The starting design was a nanobody that the model could not place with confidence on its target, the Gsr4240 protein from Gloeobacter. All structures were computed, and the effect of each mutation was judged from the predicted interface rather than measured.

Target sequence: MAGVAIFWAPTALEDLAALRANYPASYPEVKSKALSRLEAVLGNLAVFPDMGRPGSIEGTREFAISGTPFVLVYRREPQRLVVLAVRDGRMDPQAQ

Starting nanobody: EVQLVESGGGLVQTGDSLRLSCAASGSISSVPHAAWFRQAPGKQRELVARVSRADLIFYADFAKVRFTISRDTAKQTVYLQMSSLRPEDTAVYYCAVANDEDIYWGQGTQVTVSS

Modelled complex:
């Protein structure tokens, strides 16, 4: 396995759960595609942790997930990448 | 899309230097992150060095004194200069480049360092 390990902070797990719950039941392909793209982005970030741009919160980085409205917020650590949030980038990237 | 061709590997002696090259087809400016990885037999692929779009460079501990990553956008090439080579540096070395959507890997070039 290439790259660093992925760790999910509790807040990011909550964001993931909300993402899964809020997709329309009538469009399972859209949900499956969004999750697949998230997985692919995480795999790429494990290899290139600095691909994301500096985030709005000091010490974080952000990566827009292509083909979805979502933005991944994470922190690079020496041995792992810590996912801090998965946000809908259209809603409001302002604080909390 | 981007295709990568590594070159510069080979059989060398302990203490020698090698310069690996990774030539990109297509537009290298569209894949501004670059890295070198290596994989020894029976081991997992490990980072050697990477350089970000902003020219931030990171080296693995084993590499930070002896190896240098660089790139030449005019030649669409990424380099790994390796000095003071040791038998434990024996591995297949892989170039990787990435943009926000995709990561591309080369096929690898073998480096073998004999005692």
């Amino acid at each position: 396995m290439a790259g660093v390990a992925i760790f999910w902070a509790p807040t990011a797990l909550e964001d993931l759960a909300a993402l899964r719950a809020n997709y329309p039941a009538s469009y399972p392909e859209v949900k499956s595609k969004a999750l697949s793209r998230l997985e692919a982005v995480l795999g790429n970030l494990a290899v290139f942790p600095d691909m994301g741009r500096p985030g709005s919160i000091e010490g974080t980085r952000e990566f827009a997930i292509s083909g979805t409205p979502f933005v991944l917020v994470y922190r690079r650590e020496p041995q792992r990448l810590v996912v801090l949030a998965v946000r809908d980038g259209r809603m409001d990237p302002q604080a909390q | 899309e981007v295709q990568l061709v590594e070159s510069g590997g080979g059989l060398v002696q302990t203490g020698d230097s090698l310069r690996l090259s990774c030539a990109a087809s297509g537009s290298i400016s569209s894949v501004p992150h670059a890295a070198w990885f290596r994989q020894a037999p029976g081991k997992q692929r490990e980072l050697v060095a990477r350089v970000s779009r902003a020219d931030l460079i990171f080296y693995a501990d084993f590499a930070k004194v002896r190896f240098t990553i660089s790139r030449d956008t005019a030649k669409q090439t990424v380099y790994l200069q390796m000095s003071s080579l040791r038998p434990e540096d024996t591995a297949v070395y892989y170039c990787a480049v990435a943009n926000d959507e995709d990561i591309y890997w080369g096929q690898g070039t073998q480096v073998t360092v004999s005692s």

Residues are numbered sequentially along each chain, not by an antibody scheme. Mutations were always in the binder, and each mutant was compared with its parent, the best design up to that point.

## Mutant 1

His33 to Leu in CDR1, with Ala98 to Val in CDR3, weakened the modelled interaction. Both added hydrophobic surface, but the nanobody still found no reliable pose.

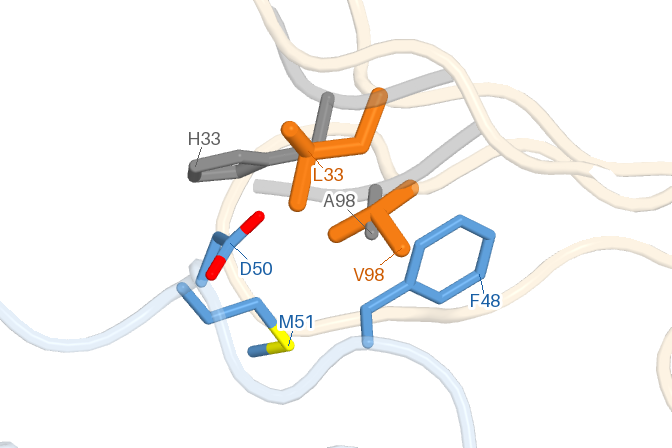
His33 to Leu and Ala98 to Val by target Phe48, Asp50 and Met51, with old side chains gray, new ones orange and target residues blue. Each close-up shows one of several predicted models, with close polar atoms joined by dashes; the text follows the consensus of the predictions, so the two can differ.

## Mutant 2

Ala34 to Leu in CDR1 and Arg50 to Glu in CDR2 had a negative predicted effect. One enlarged a side chain and the other reversed a charge, but the placement stayed too uncertain for contacts to explain the loss.

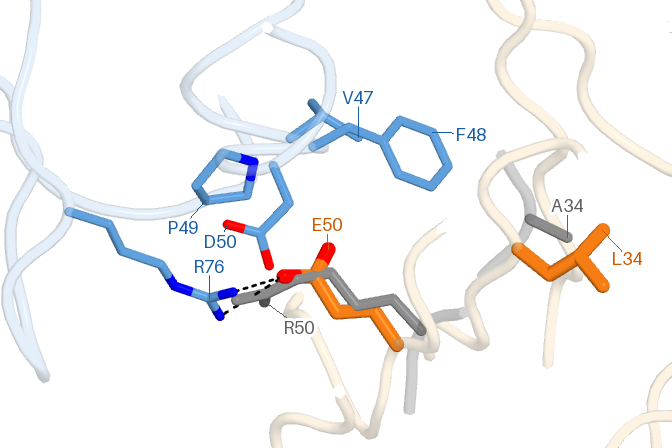
Arg50 to Glu and Ala34 to Leu, with target Phe48, Asp50 and Arg76.

## Mutant 3

With Arg50 to Pro and Ser52 to Ala, computed binding went down. CDR2 gave up two polar side chains, and no dependable interface emerged.

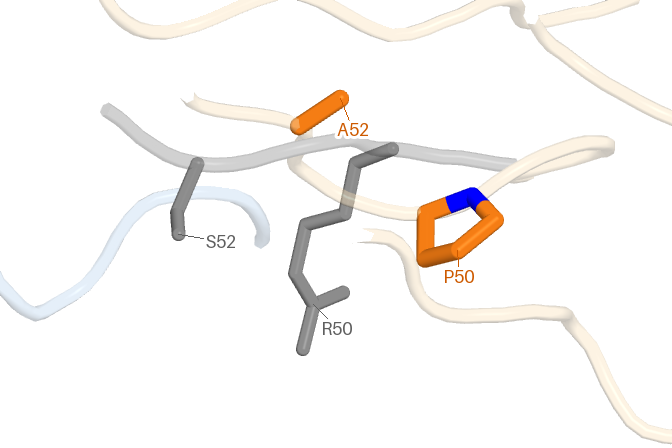
Arg50 to Pro and Ser52 to Ala, with the old binder laid onto the new pose and no target residue near enough to draw.

## Mutant 4

Ala35 to His, Ala98 to Leu and Ile103 to Leu together made the modelled interaction weaker. These changes to CDR1 and CDR3 again left the pose unresolved.

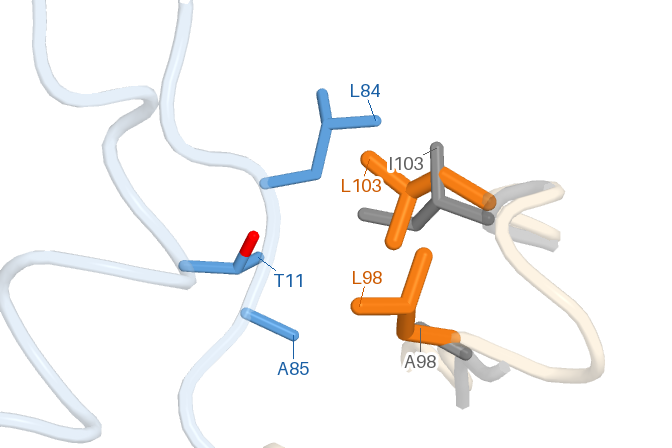
Ile103 to Leu and Ala98 to Leu by target Thr11, Leu84 and Ala85, with the old binder laid onto the new pose.

## Mutant 5

The predicted effect of Arg50 to Lys and Ala96 to Phe was negative. Lysine preserved the CDR2 charge and phenylalanine added a ring to CDR3, but the nanobody remained unplaced and the starting design stayed the parent.

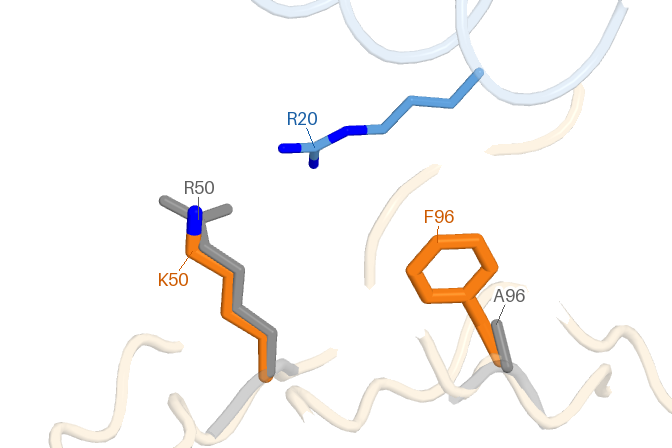
Arg50 to Lys and Ala96 to Phe by target Arg20, with the old binder laid onto the new pose.

## Mutant 6

Asn99 to Tyr and Ile103 to Val, both in CDR3, sent computed binding sharply up. A confident pose appeared, in which Val103 packed against the target's helical Asn44 and loop residue Phe48. Its compact hydrocarbon side chain plausibly suited the aromatic ring. Tyr99 made no consistent target contact, though it may have shaped the loop, so neither mutation could be credited alone. Both were carried forward.

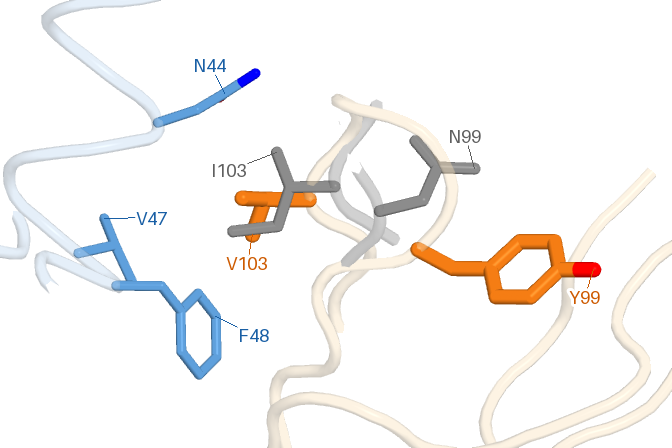
Ile103 to Val and Asn99 to Tyr, with target Asn44, Val47 and Phe48.

## Mutant 7

Val97 to Trp and Glu101 to Tyr in CDR3 made the modelled interaction much weaker, and the pose became unreliable. Val97 had only grazed target Phe48. Glu101 had done far more on the target, forming a salt bridge with Arg37, a backbone hydrogen bond to Asn44 and a hydrogen bond to Ser66, while resting against Phe63. A rigid ring may have fitted this largely polar site poorly, although the tryptophan could also have been responsible.

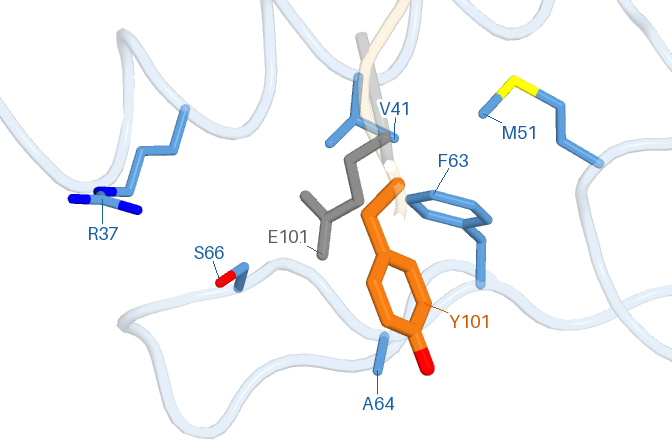
Glu101 to Tyr, with target Arg37, Phe63 and Ser66.

## Mutant 8

Computed binding fell steeply with Ala35 to Trp and Ala96 to Leu. Both alanines had lain against target Phe48, and the mutant had no trustworthy pose. Their methyl groups probably left room for the ring that larger side chains would occupy.

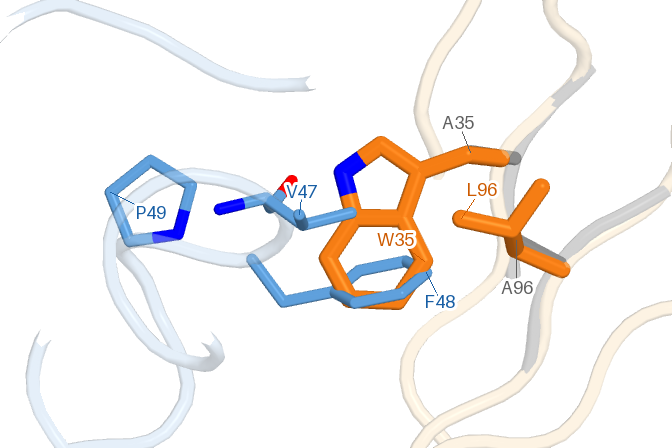
Ala96 to Leu and Ala35 to Trp laid onto the parent's pose, with target Val47, Phe48 and Pro49.

## Mutant 9

Leu56 to Lys in CDR2, with Ala98 to Gly and Asp100 to Ser in CDR3, strengthened the modelled interaction. Position 56 had no steady target contact before or after. Ala98 had packed against target Phe48 and Met51, which glycine only brushed, while Ser100 gained a light contact with Met51 that aspartate had lacked. These contacts did not explain the gain, though a more flexible, less acidic loop may have settled more easily. This mutant became the parent.

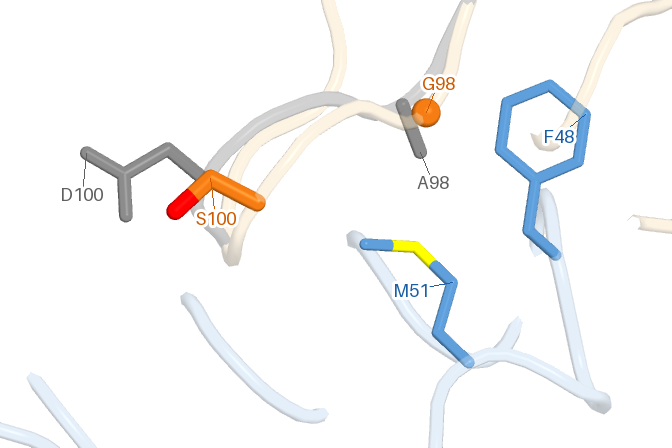
Ala98 to Gly and Asp100 to Ser, with target Phe48 and Met51.

## Mutant 10

Ala34 to Thr, Ala35 to His and Asp102 to Asn had a strongly negative predicted effect, leaving no secure pose. Ala34 had skimmed target Phe48, and Asp102 in CDR3 had lightly touched target Asn44 and Met51. Ala35 had packed directly against the Phe48 ring, making crowding by histidine a plausible cause.

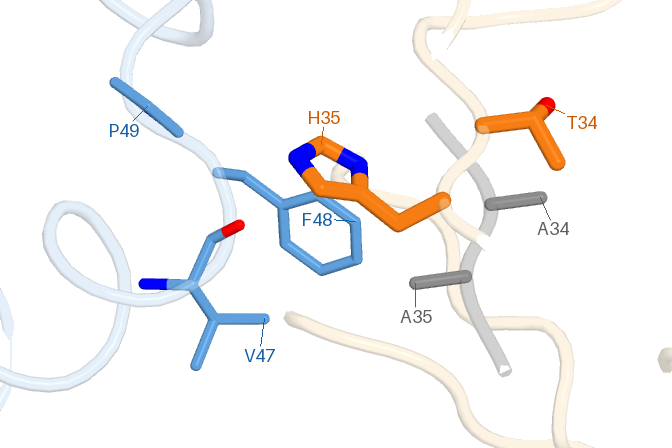
Ala35 to His and Ala34 to Thr, with target Val47, Phe48 and Pro49.

## Mutant 11

After His33 to Trp and Ser52 to Val, the modelled interaction was far weaker and the placement uncertain. His33 had lain against target Phe48, Asp50 and Met51, and Ser52 against Asp50. Both replacements were larger and more hydrophobic, which probably suited the neighbouring carboxylate less well.

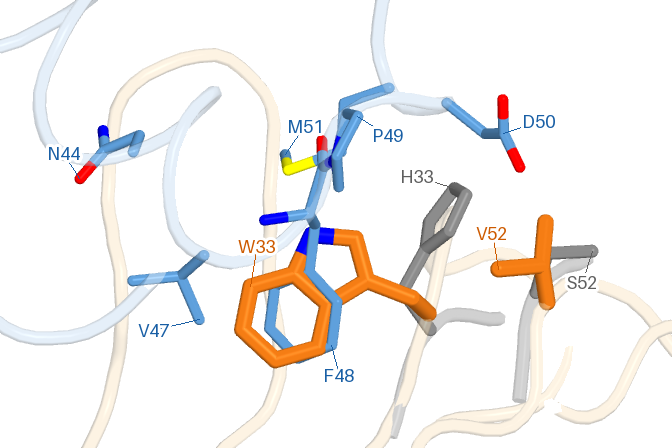
His33 to Trp and Ser52 to Val laid onto the parent's pose, with target Phe48, Asp50 and Met51.

## Mutant 12

Ala96 to Ile and Gly98 to Asp drove computed binding far down, and the defined pose was lost. A branched side chain replaced the methyl against target Phe48, and a charge arrived where glycine had grazed target Phe48 and Met51. Either could have disturbed this nonpolar patch.

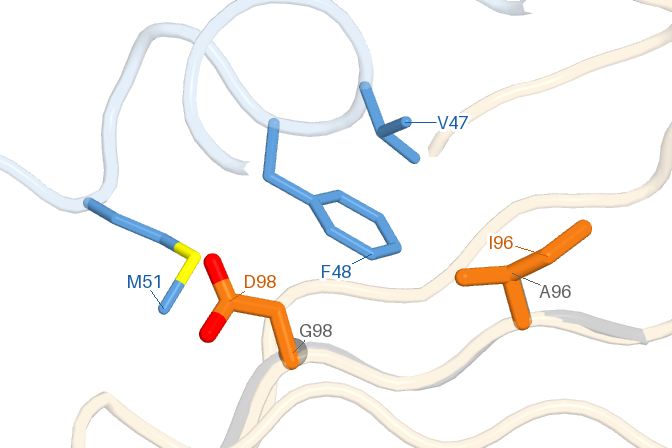
Gly98 to Asp and Ala96 to Ile laid onto the parent's pose, with target Val47, Phe48 and Met51.

## Mutant 13

For Ala34 to Trp and Gly98 to Tyr, the predicted effect was negative. The nanobody stayed docked, and Trp34, like alanine, only brushed target Phe48. Tyr98 packed against target Asn44, Phe48 and Met51, more extensively than glycine had. However, binder Arg50 lost its packing on Phe48, along with its proximity to the like-charged target Arg76, and binder Glu101 came away from target Phe63. The new packing apparently came at the expense of existing contacts.

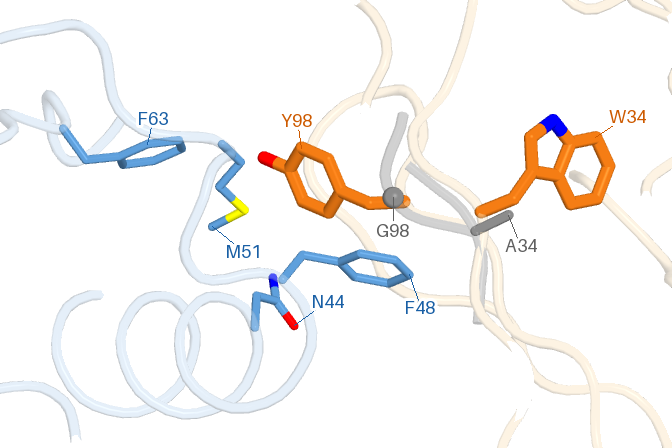
Gly98 to Tyr and Ala34 to Trp, with target Asn44, Phe48, Met51 and Phe63.

## Mutant 14

Ala34 to Ile, Ala35 to Val and Ala96 to Met greatly weakened the modelled interaction. All three alanines had bordered target Phe48, with Ala35 and Ala96 packed against it, and enlarging them left no credible pose. Space seemed to matter more there than added hydrophobicity.

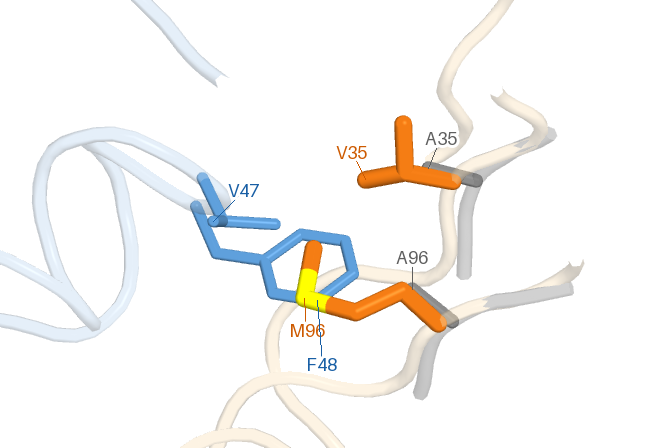
Ala96 to Met and Ala35 to Val laid onto the parent's pose, with target Val47 and Phe48.

## Mutant 15

With Arg50 to Tyr and Gly98 to Met, computed binding dropped sharply and the pose was no longer dependable. Arg50 had packed against target Phe48 and Pro49, despite lying near the positive target Arg76. Any relief of that repulsion was apparently outweighed by altered packing at one or both mutated positions.

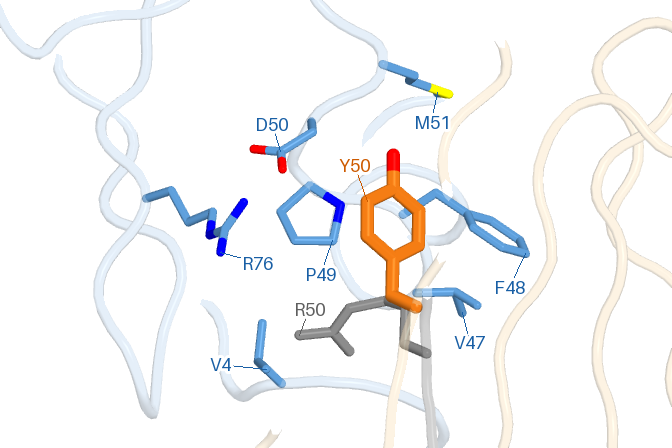
Arg50 to Tyr, with target Phe48, Pro49 and Arg76.

## Mutant 16

The predicted effect of Arg50 to Phe and Gly98 to Val was strongly negative, again without a settled pose. A stiff ring may not have reproduced arginine's flexible fit along target Phe48 and Pro49, and valine added branching where glycine had just skirted target Phe48 and Met51.

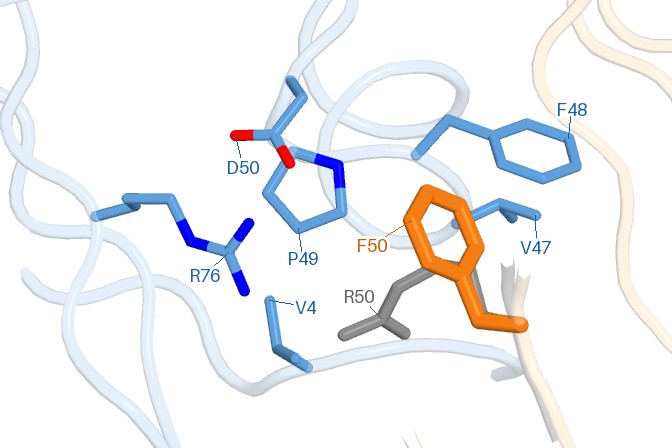
Arg50 to Phe laid onto the parent's pose, with target Phe48, Pro49 and Arg76.

## Mutant 17

Arg50 to Ile and Gly98 to Ser left the modelled interaction much weaker. The nanobody docked differently, with Ile50 against target Asn44 and Phe48 rather than Phe48 and Pro49. Ser98 packed against target Val47 and Phe48 and hydrogen-bonded to the Val47 backbone. These contacts evidently did not make up for the parent's arrangement.

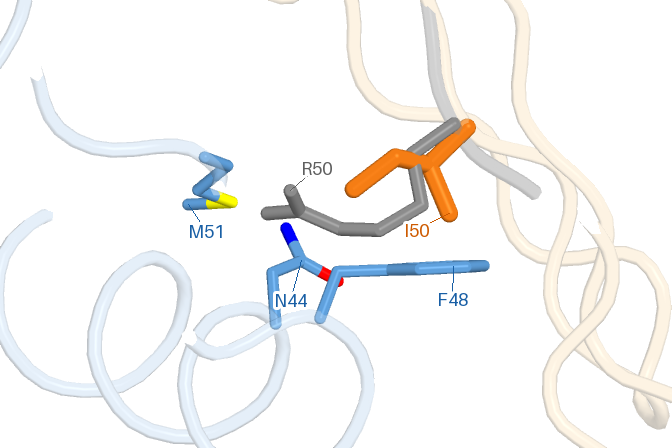
Arg50 to Ile by target Asn44, Phe48 and Met51, with the old binder laid onto the new pose.

## Mutant 18

Computed binding went down steeply with Ala34 to Leu, Ser52 to Thr and Gly98 to Leu. Positions 34 and 98 had lightly touched target Phe48, and Ser52 had rested against target Asp50. All three grew, and the confident pose disappeared, though no single culprit could be identified.

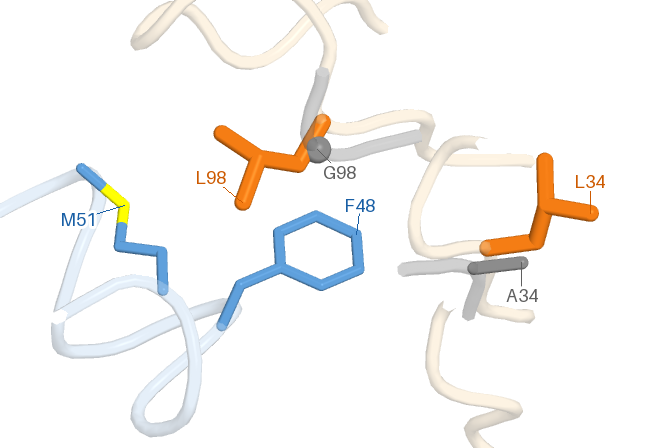
Gly98 to Leu and Ala34 to Leu, with target Phe48 and Met51.

## Mutant 19

Ala35 to Gly and Glu101 to Gln had a positive predicted effect. Glycine eased the packing on target Phe48 to a light touch. Gln101 kept the backbone hydrogen bond to target Asn44 and the packing on Phe63, and now also packed against Ser66 and hydrogen-bonded to the backbones of Ala64 and Ser66. Unlike a carboxylate, its amide can donate hydrogen bonds as well as accept them, which may suit exposed backbone. This parent's Glu101 had already lacked the salt bridge to target Arg37.

Elsewhere, binder Arg45 gained packing against target Ala2, and binder Arg50 was no longer close to target Arg76. The two mutations were kept together, their separate contributions unknown.

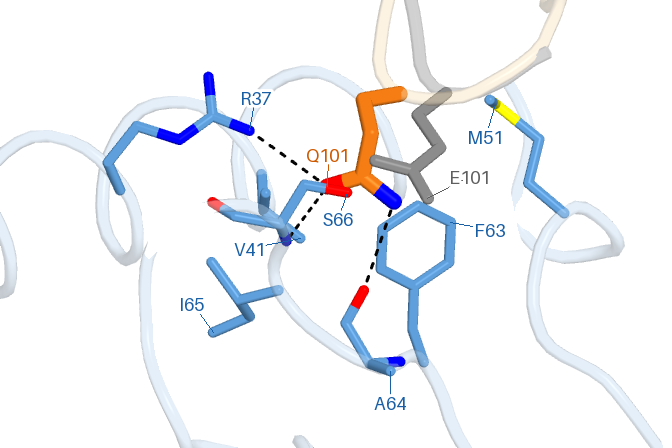
Glu101 to Gln, with target Phe63, Ala64 and Ser66.

## The final design

Mutant 19 was the best overall, with a confident interface and far stronger predicted binding than the start. It carried Gly35, Lys56, Gly98, Tyr99, Ser100, Gln101 and Val103.

Final nanobody: EVQLVESGGGLVQTGDSLRLSCAASGSISSVPHAGWFRQAPGKQRELVARVSRADKIFYADFAKVRFTISRDTAKQTVYLQMSSLRPEDTAVYYCAVGYSQDVYWGQGTQVTVSS

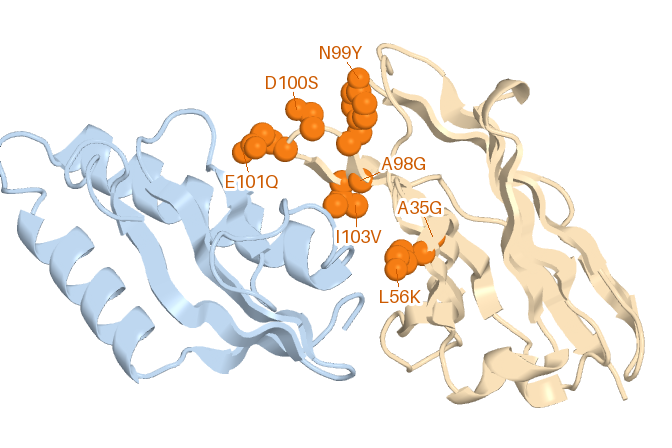
The final complex, with the target pale blue, the binder pale orange and side chains that differ from the start as orange spheres.

The predictions favored a binder built around target Phe48, enclosed by binder His33, Arg50, Ala96 and Val103. Binder His33 and Ser52 offered modest polar side chains to target Asp50, while framework Phe37, Arg45 and Trp105 covered target Ala2, with the two aromatics also meeting Val47. Position 101 was best served by a flexible polar side chain, glutamine among those tried, reaching the target backbone at Ala64 and Ser66.

Around Phe48, the predictions favored leaving room: glycine or alanine at binder positions 35 and 98, and alanine at 96. They argued against enlarging these residues, replacing Arg50, adding hydrophobic bulk beside target Asp50, or placing a ring at 101. Because mutations always came in groups, these preferences were inferred from patterns across mutants rather than isolated one by one.